The target is prefoldin subunit 6 from Babesia, possibly just one domain of it.

Target sequence: MEALVVEVNALRQQYRDVAAAHSQLLTQQNECTTELEILEDDAKIYKSTGPILTTQSKSDAMMTITKRMEYIAAELEKKSDAMTSLQKSIEDKCRKLDASSAQQNIARSN

Starting nanobody, numbered sequentially along the chain: QVQLVESGGGLVQAGGSLRLSCAASGRTLTILAMGWFRQAPGKERESVAAINLKSGRTHYADSVKGRFTISRDNSKNTVYLQMNSLKPEDTAVYYCAASRTGSIRSEEYFRYWGQGTQVTVSS

Backbone model:
């Protein structure tokens, strides 16, 4: 009984940690999306900055940002999978905890 | 994995219209852009239209501006290409593609591709 409660609480903490990491990745994804849109919209860059980026400098920036976005996408998938797996583990252990509590209550009634 | 399924291709007379659909399924939570590319016989594949699924920004090839419209239904993970005022030079296999980067201008960042659907425009 007491060990099972400790296990559930540990899994809930792991879930919260993964959910926080997932939220941070979503924020990073949004920031990268904004940067990518600026790079793809040359007209806004010309009006805002005066001298334009060179073709090579723009190509390097696009490669860097798209590699980061692929990394973020892969991490989001990993965190999402982990959250699903943790939720399932928590549900399974909560069912065991409920069954143990019901069994103890039956024994006390007798 | 992401799977893309195109529909709506066929034979149409010049001046006519077709609407292409592309449904995405599988691990779609990280798909940030979808678009349409086309390849005519003996030619290189070219961008037609693309849309960023978060912002709604679109890009069109100059040859289709004013005639084609890309749109999305995010609740169904589906994009559409409305093709109006079709010309014989629009005849091609049309491919749906998807990207995890959000880029709508560069084919090289589209990682997932459908099987293609034939569009034939007769004179």
């Amino acid at each position: 009984m007491e060990a099972l409660v400790v296990e559930v609480n540990a899994l809930r903490q792991q879930y919260r940690d993964v959910a926080a990491a997932h939220s941070q990745l979503l924020t990073q994804q949004n920031e990268c999306t904004t940067e990518l849109e600026i790079l793809e919209d040359d007209a806004k860059i010309y009006k805002s900055t005066g001298p334009i980026l060179t073709t090579q400098s723009k190509s390097d920036a696009m490669m860097t940002i798209t590699k980061r976005m692929e990394y973020i996408a892969a991490e989001l998938e990993k965190k999402s999978d982990a959250m699903t797996s943790l939720q399932k583990s928590i549900e399974d252990k909560c069912r065991k905890l409920d069954a143990s509590s019901a069994q103890q209550n039956i024994a006390r009634s007798n | 994995q992401v799977q893309l399924v195109e529909s709506g291709g066929g034979l149409v007379q010049a001046g006519g219209s077709l609407r292409l659909s592309c449904a995405a399924s599988g691990r779609t939570l990280t798909i940030l852009a979808m678009g349409w590319f086309r390849q005519a016989p003996g030619k290189e594949r070219e961008s037609v239209a693309a849309i960023n699924l978060k912002s709604g920004r679109t890009h069109y090839a100059d040859s289709v501006k004013g005639r084609f419209t890309i749109s999305r239904d995010n609740s169904k993970n589906t994009v559409y290409l409305q093709m109006n005022s079709l010309k014989p030079e629009d005849t091609a296999v049309y491919y749906c593609a998807a990207s995890r980067t959000g880029s709508i201008r560069s084919e090289e960042y589209f990682r997932y591709w459908g099987q293609g659907t034939q569009v034939t425009v007769s004179s």

All structures here are computed, and every effect on binding is a prediction drawn from the modelled interface, not a measurement.

Is Asn52→His/Gly102→Val likely to strengthen binding? The nanobody's Asn52, in CDR2, grazes target Thr33 and Glu37, while Gly102, in CDR3, grazes target Leu36.

Result: No, it's predicted to weaken it greatly. No reliable pose emerges, and either change could be responsible.

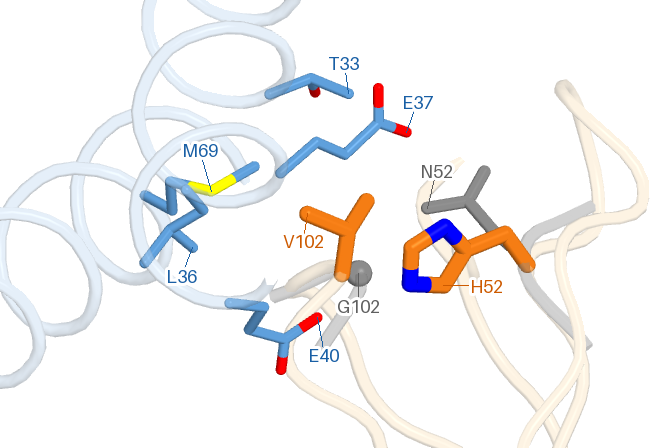
Asn52→His/Gly102→Val near target Thr33, Leu36 and Glu37, with old side chains gray, new ones orange and target residues blue. Throughout, dashed lines are the polar contacts of just the one model drawn; the text goes by what most predictions agree on, which may be fewer bonds.

Suppose Gly102→Val/Ser106→Asn is introduced, where CDR3's Ser106 only brushes target Glu40. Is binding predicted to drop?

Result: No, it's predicted to stay about level. Val102 packs against target Thr33, Leu36 and Glu37, though CDR2 loses some contacts, and Asn106 remains peripheral. Valine evidently can fit, which casts suspicion on His52 in the previous candidate.

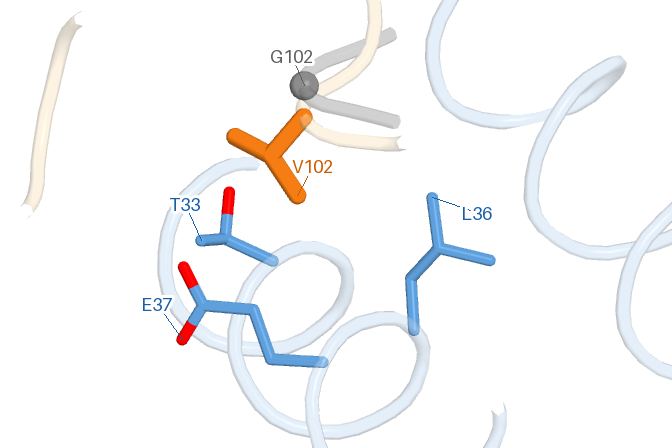
Gly102→Val beside target Thr33, Leu36 and Glu37.

Any predicted binding benefit from Arg27→His/Tyr109→Leu? Arg27, in CDR1, forms salt bridges with target Glu77 and Asp81, and CDR3's Tyr109 rests on target Met62 and Thr66.

Result: No predicted benefit or harm. His27 packs on Glu77 and hydrogen-bonds to Asp81, and Leu109 keeps the Thr66 contact. Neither original side chain seems essential.

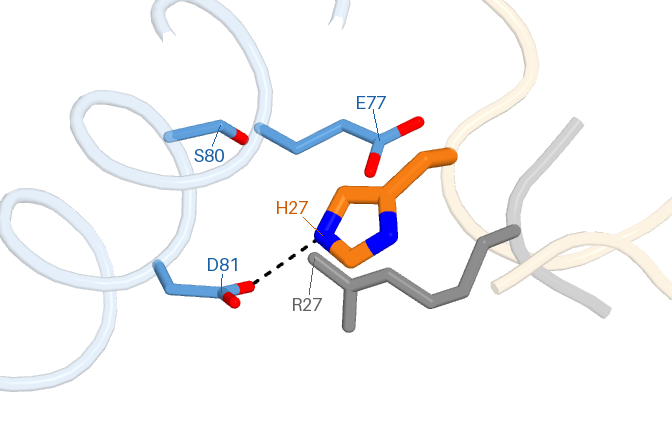
Arg27→His with target Glu77, Ser80 and Asp81.

How does modelled binding shift, if at all, with Thr101→Leu? This CDR3 threonine sits against target Thr66 and Glu70.

Result: The prediction shifts sharply downward, with no dependable pose. Leucine is longer and has no hydroxyl, so it may be a poor fit against this partly polar stretch of helix.

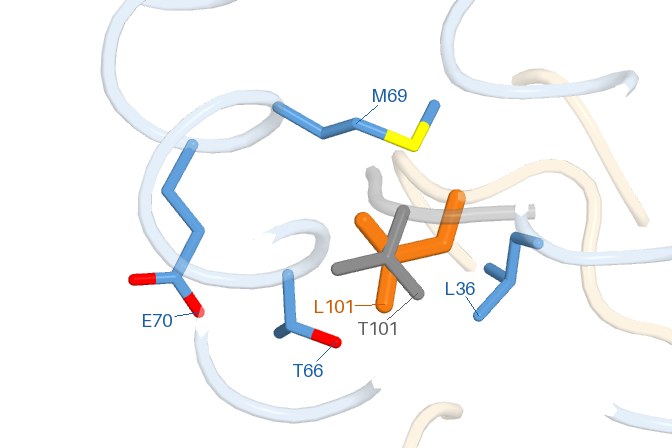
Thr101→Leu among target Leu36, Thr66, Met69 and Glu70.

Would Ser55→Asn be expected to mature affinity? Ser55, in CDR2, hydrogen-bonds to target Glu37.

Result: No, predicted affinity stays flat. Asn55 only skims target Thr33 and Glu37, so the lost hydrogen bond appears dispensable.

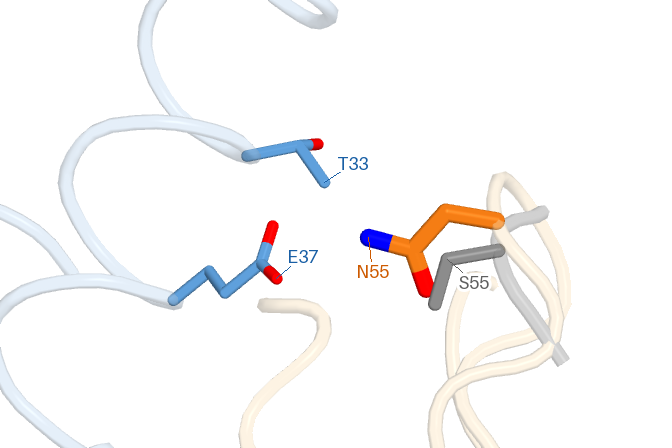
Ser55→Asn near target Thr33 and Glu37.

Is the Leu29→Glu variant predicted to bind more or less avidly than the current lead, still the starting nanobody? CDR1's Leu29 makes only glancing contact with target Ser80.

Result: More avidly, by prediction, and it becomes the current lead. Glu29 has no steady partner in this model, and binder Arg27 trades its salt bridge to target Glu77 for packing. These contacts don't explain the gain.

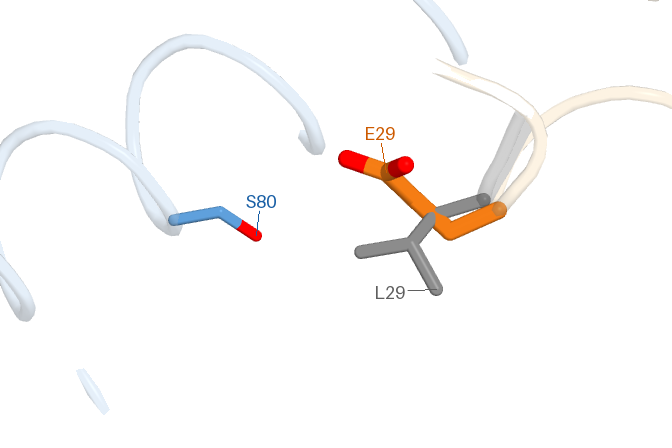
Leu29→Glu near target Ser80.

Is Leu32→Ser/Asn52→Arg predicted to tighten binding? CDR1's Leu32 leans on target Gln29, while Asn52 hardly reaches target Thr33 and Glu37.

Result: Yes, likely, and both changes join Glu29 in the current lead. Ser32 hydrogen-bonds to Gln29. Arg52 lies along target Thr33, Leu36 and Glu37 and forms salt bridges with Glu37 and Glu40. A long, positive side chain plausibly suits this acidic patch, though the credit can't be divided between the changes.

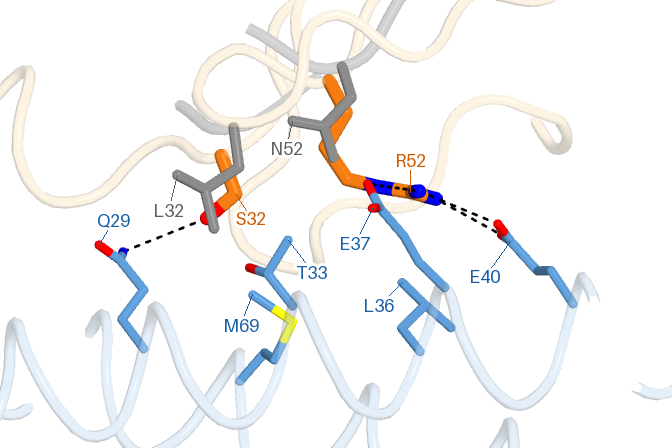
Leu32→Ser/Asn52→Arg with target Gln29, Thr33, Leu36, Glu37 and Glu40.

Assume Lys54→Gln/Thr101→Asn is made. Lys54, in CDR2, hydrogen-bonds to target Gln29 and Asn30, and Thr101 now rests on target Thr66. Is binding predicted to fall?

Result: Yes, it's predicted to fall steeply. Gln54 merely packs on Asn30. Asn101 touches target Thr66, Met69 and Glu70 and hydrogen-bonds to the last, but binder Gln1 and Arg27 lose their contacts with target Glu77 and Ser80. Local gains may come at a cost elsewhere.

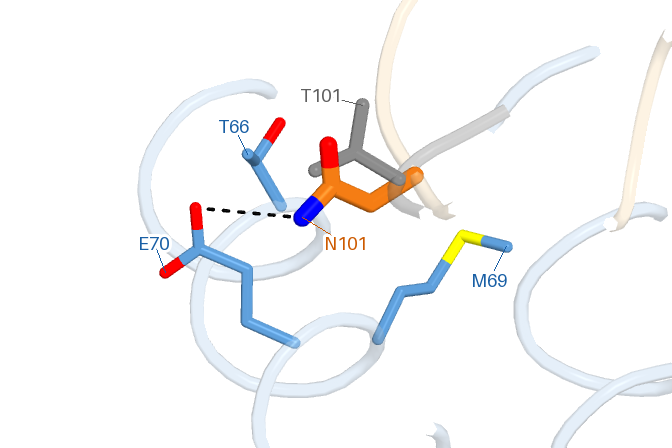
Thr101→Asn against target Thr66, Met69 and Glu70.

Is anything gained from Arg52→Lys/Arg100→Leu? Arg52 bridges target Glu37 and Glu40, while CDR3's Arg100 pairs with target Glu70 and Glu77 and packs on Ala73.

Result: No, it's a major predicted liability, leaving no credible pose. Lysine keeps the charge but offers fewer hydrogen bonds, and leucine cannot form salt bridges. Either could underlie the loss.

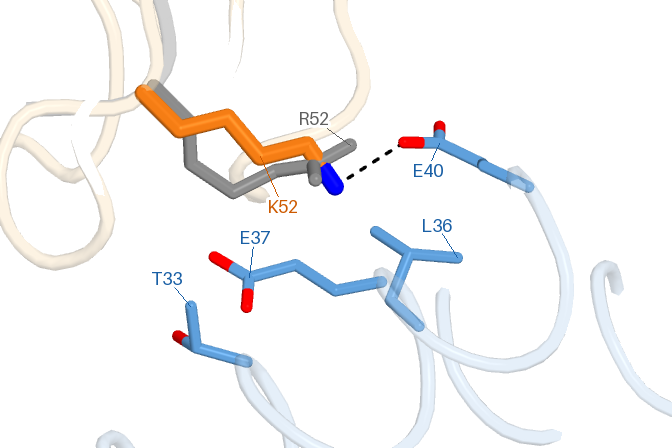
Arg52→Lys near target Thr33, Leu36, Glu37 and Glu40.

Which way does computed binding move with Thr101→Asn alone, replacing the threonine that lies on target Thr66?

Result: Far downward, in the prediction. Asn101 packs on target Met69 and Glu70, and the same Gln1 and Arg27 contacts vanish, so this change suffices for a large loss. With both leucine and asparagine faring badly, threonine's compact, branched shape probably matters more than polarity alone.

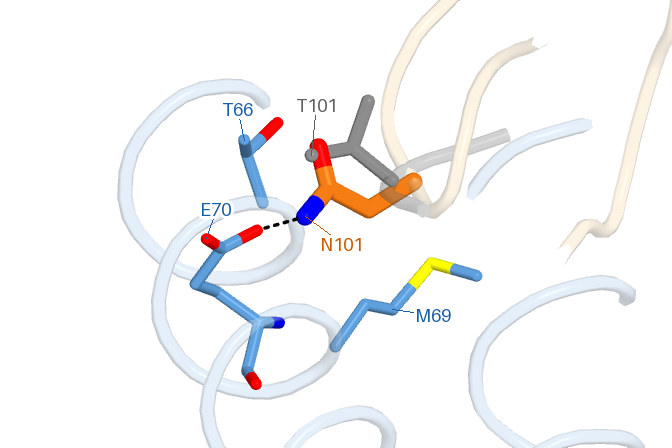
Thr101→Asn beside target Thr66, Met69 and Glu70.

Would Gly102→Ala/Tyr109→Asp be predicted to raise affinity? In the current lead, Gly102 brushes target Leu36 and Met69, and Tyr109 scarcely meets target Thr66.

Result: Yes, predicted affinity improves, and both changes are carried forward. Ala102 packs on target Thr33 and Met69, while Asp109 has no stable contact. Binder Arg100 gains target Ala74, and Thr101 gains Met69 and Glu70. The added methyl may fill a gap and steady the loop, although Asp109 could also contribute.

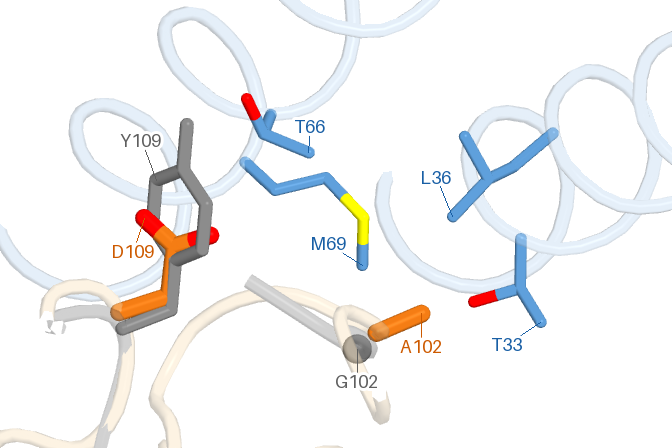
Gly102→Ala/Tyr109→Asp with target Thr33, Leu36, Thr66 and Met69.

Is the Arg57→Met/Thr101→Leu variant expected to bind more or less avidly than the current lead? CDR2's Arg57 packs on target Glu37 and forms salt bridges with Glu40 and Asp41, while Thr101 touches target Thr66, Met69 and Glu70.

Result: Much less avidly, the prediction says, and no pose can be trusted. Leu101 was already damaging alone, so this reveals little about Met57.

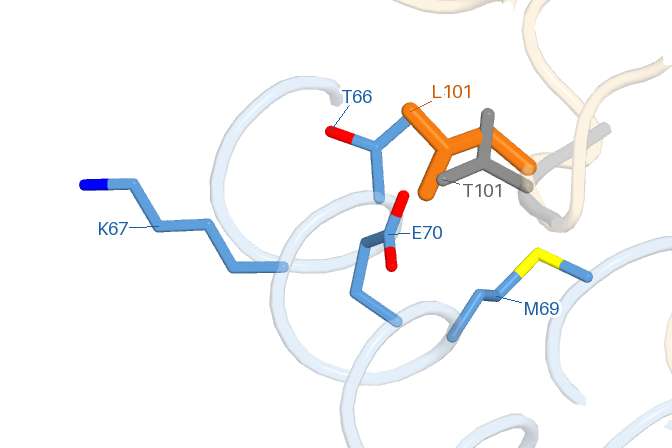
Thr101→Leu laid onto the earlier design's pose, near target Thr66, Lys67, Met69 and Glu70.

Is Ser32→Gly/Arg57→Gln likely to improve binding? Ser32 hydrogen-bonds to target Gln29, and Arg57 pairs with target Glu40 and Asp41.

Result: No, it's expected to weaken it. Gly32 makes no lasting contact, and Gln57 only grazes target Glu37 and Asp41. The missing hydroxyl, the missing charge or both could account for the decline.

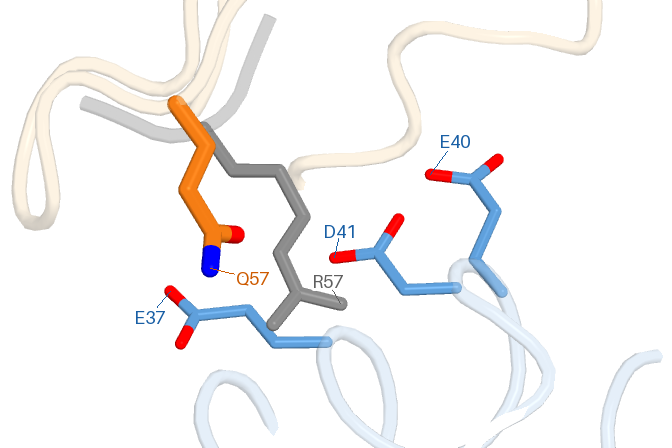
Arg57→Gln near target Glu37, Glu40 and Asp41.

Say Glu29→Thr/Ala102→Ile is introduced. Binder Glu29 now hydrogen-bonds to target Ser80 and, through its backbone, to target Gln29, while Ala102 sits on target Thr33 and Met69. Is binding predicted to drop?

Result: No, it's predicted to hold roughly steady, so the current lead stays. Thr29 keeps the backbone bond and packs on target His22 and Leu26, and Ile102 adds Leu36. The extra packing may be offset by lost polar contacts, including binder Arg57's bridge to target Glu40.

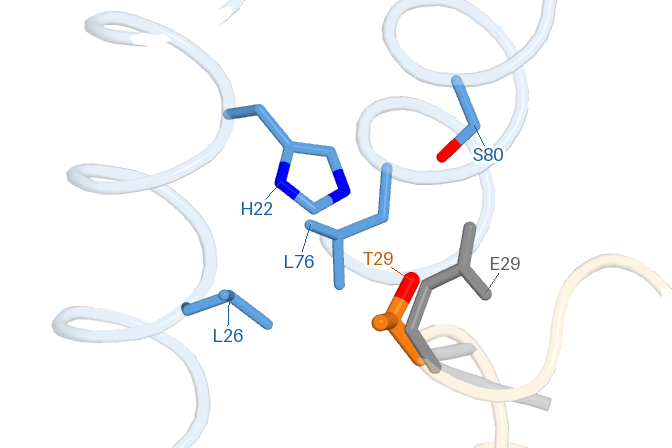
Glu29→Thr among target His22, Leu26, Leu76 and Ser80.

Any expected binding benefit from Ser32→Asp, which replaces a serine hydrogen-bonded to target Gln29?

Result: None, it's predicted to be a serious liability. Asp32 keeps that bond, but the pose shifts, and binder Gln1 and Arg27 lose contacts with target Glu77 and Ser80. Aspartate's charge or extra bulk may be hard to accommodate so close to this acidic target.

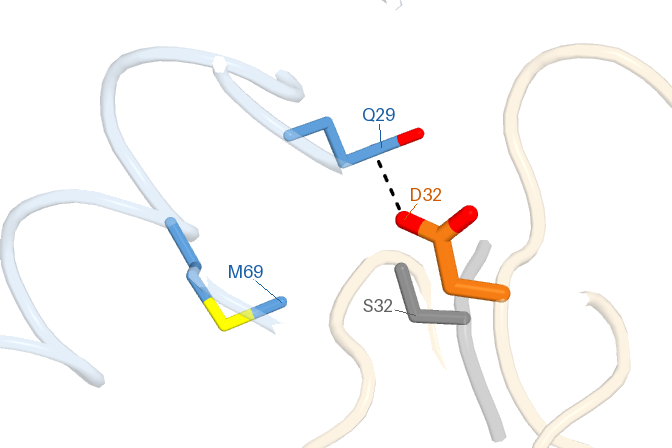
Ser32→Asp with target Gln29 and Met69.

How does modelled binding respond to Arg52→Pro/Thr101→Arg? Arg52 packs on target Leu36 and bridges Glu37 and Glu40, while Thr101 nestles against target Thr66, Met69 and Glu70.

Result: The prediction drops heavily, with no convincing pose. Proline removes the salt bridges and may distort CDR2, and arginine may be too large for position 101. Their effects can't be separated.

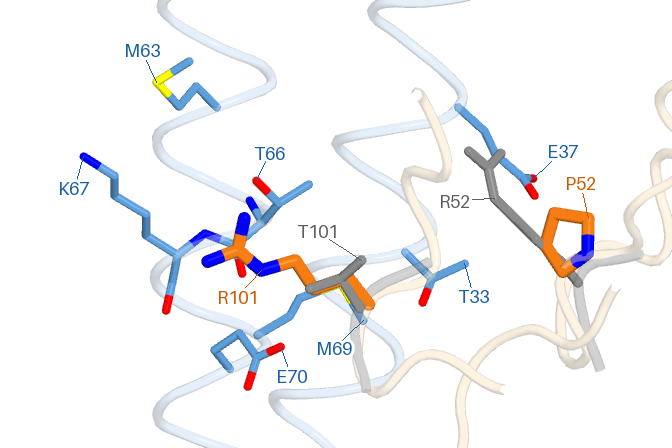
Arg52→Pro/Thr101→Arg laid onto the earlier design's pose, with target Thr33, Glu37, Thr66, Met69 and Glu70.

Would Glu29→Tyr/Arg100→Tyr be expected to mature affinity? Binder Glu29 hydrogen-bonds to target Gln29 and Ser80, and Arg100 packs on target Ala73 and Ala74 while pairing with Glu70.

Result: No, predicted affinity erodes badly, and no reliable pose remains. Both candidates lacking Arg100 fare this way, hinting that its charge matters, but each carries a second change.

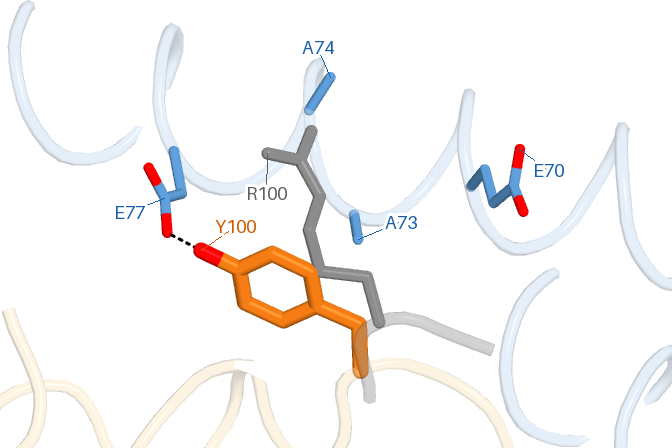
Arg100→Tyr near target Glu70, Ala73, Ala74 and Glu77.

The best design overall carries Leu29→Glu/Leu32→Ser/Asn52→Arg/Gly102→Ala/Tyr109→Asp. It has a confidently modelled interface and is predicted to bind far better than the starting nanobody.

Final sequence: QVQLVESGGGLVQAGGSLRLSCAASGRTETISAMGWFRQAPGKERESVAAIRLKSGRTHYADSVKGRFTISRDNSKNTVYLQMNSLKPEDTAVYYCAASRTASIRSEEDFRYWGQGTQVTVSS

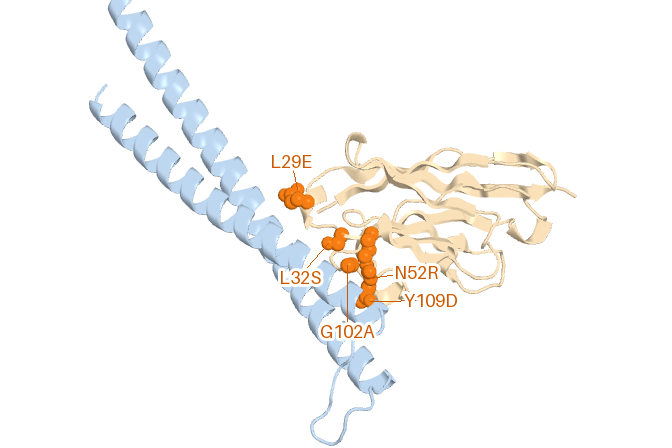
The final complex, with the target pale blue, the binder pale orange and side chains that differ from the start as orange spheres.

Against this target, the predictions favor positive side chains facing the acidic residues of its helices. Binder Arg52 and Arg57 cover target Glu37, Glu40 and Asp41, while Arg100 and Arg111 pair with target Glu70. Arg27 reaches target Asp81, although histidine was tolerated there earlier.

Between the charged patches, the predictions favor close, compact packing: threonine at binder position 101 against target Thr66, Met69 and Glu70, and alanine at 102 against Thr33 and Met69, with room there for valine or isoleucine. A small, neutral hydrogen-bonding serine at binder position 32 suits target Gln29. Binder position 29 accepts glutamate or threonine, and 109 needs no steady contact.

The clearest things to avoid are leucine or asparagine at 101 and aspartate at 32, each predicted to be very costly on its own. Replacing Arg52, Arg57 or Arg100 also looks risky, though that evidence comes only from paired changes.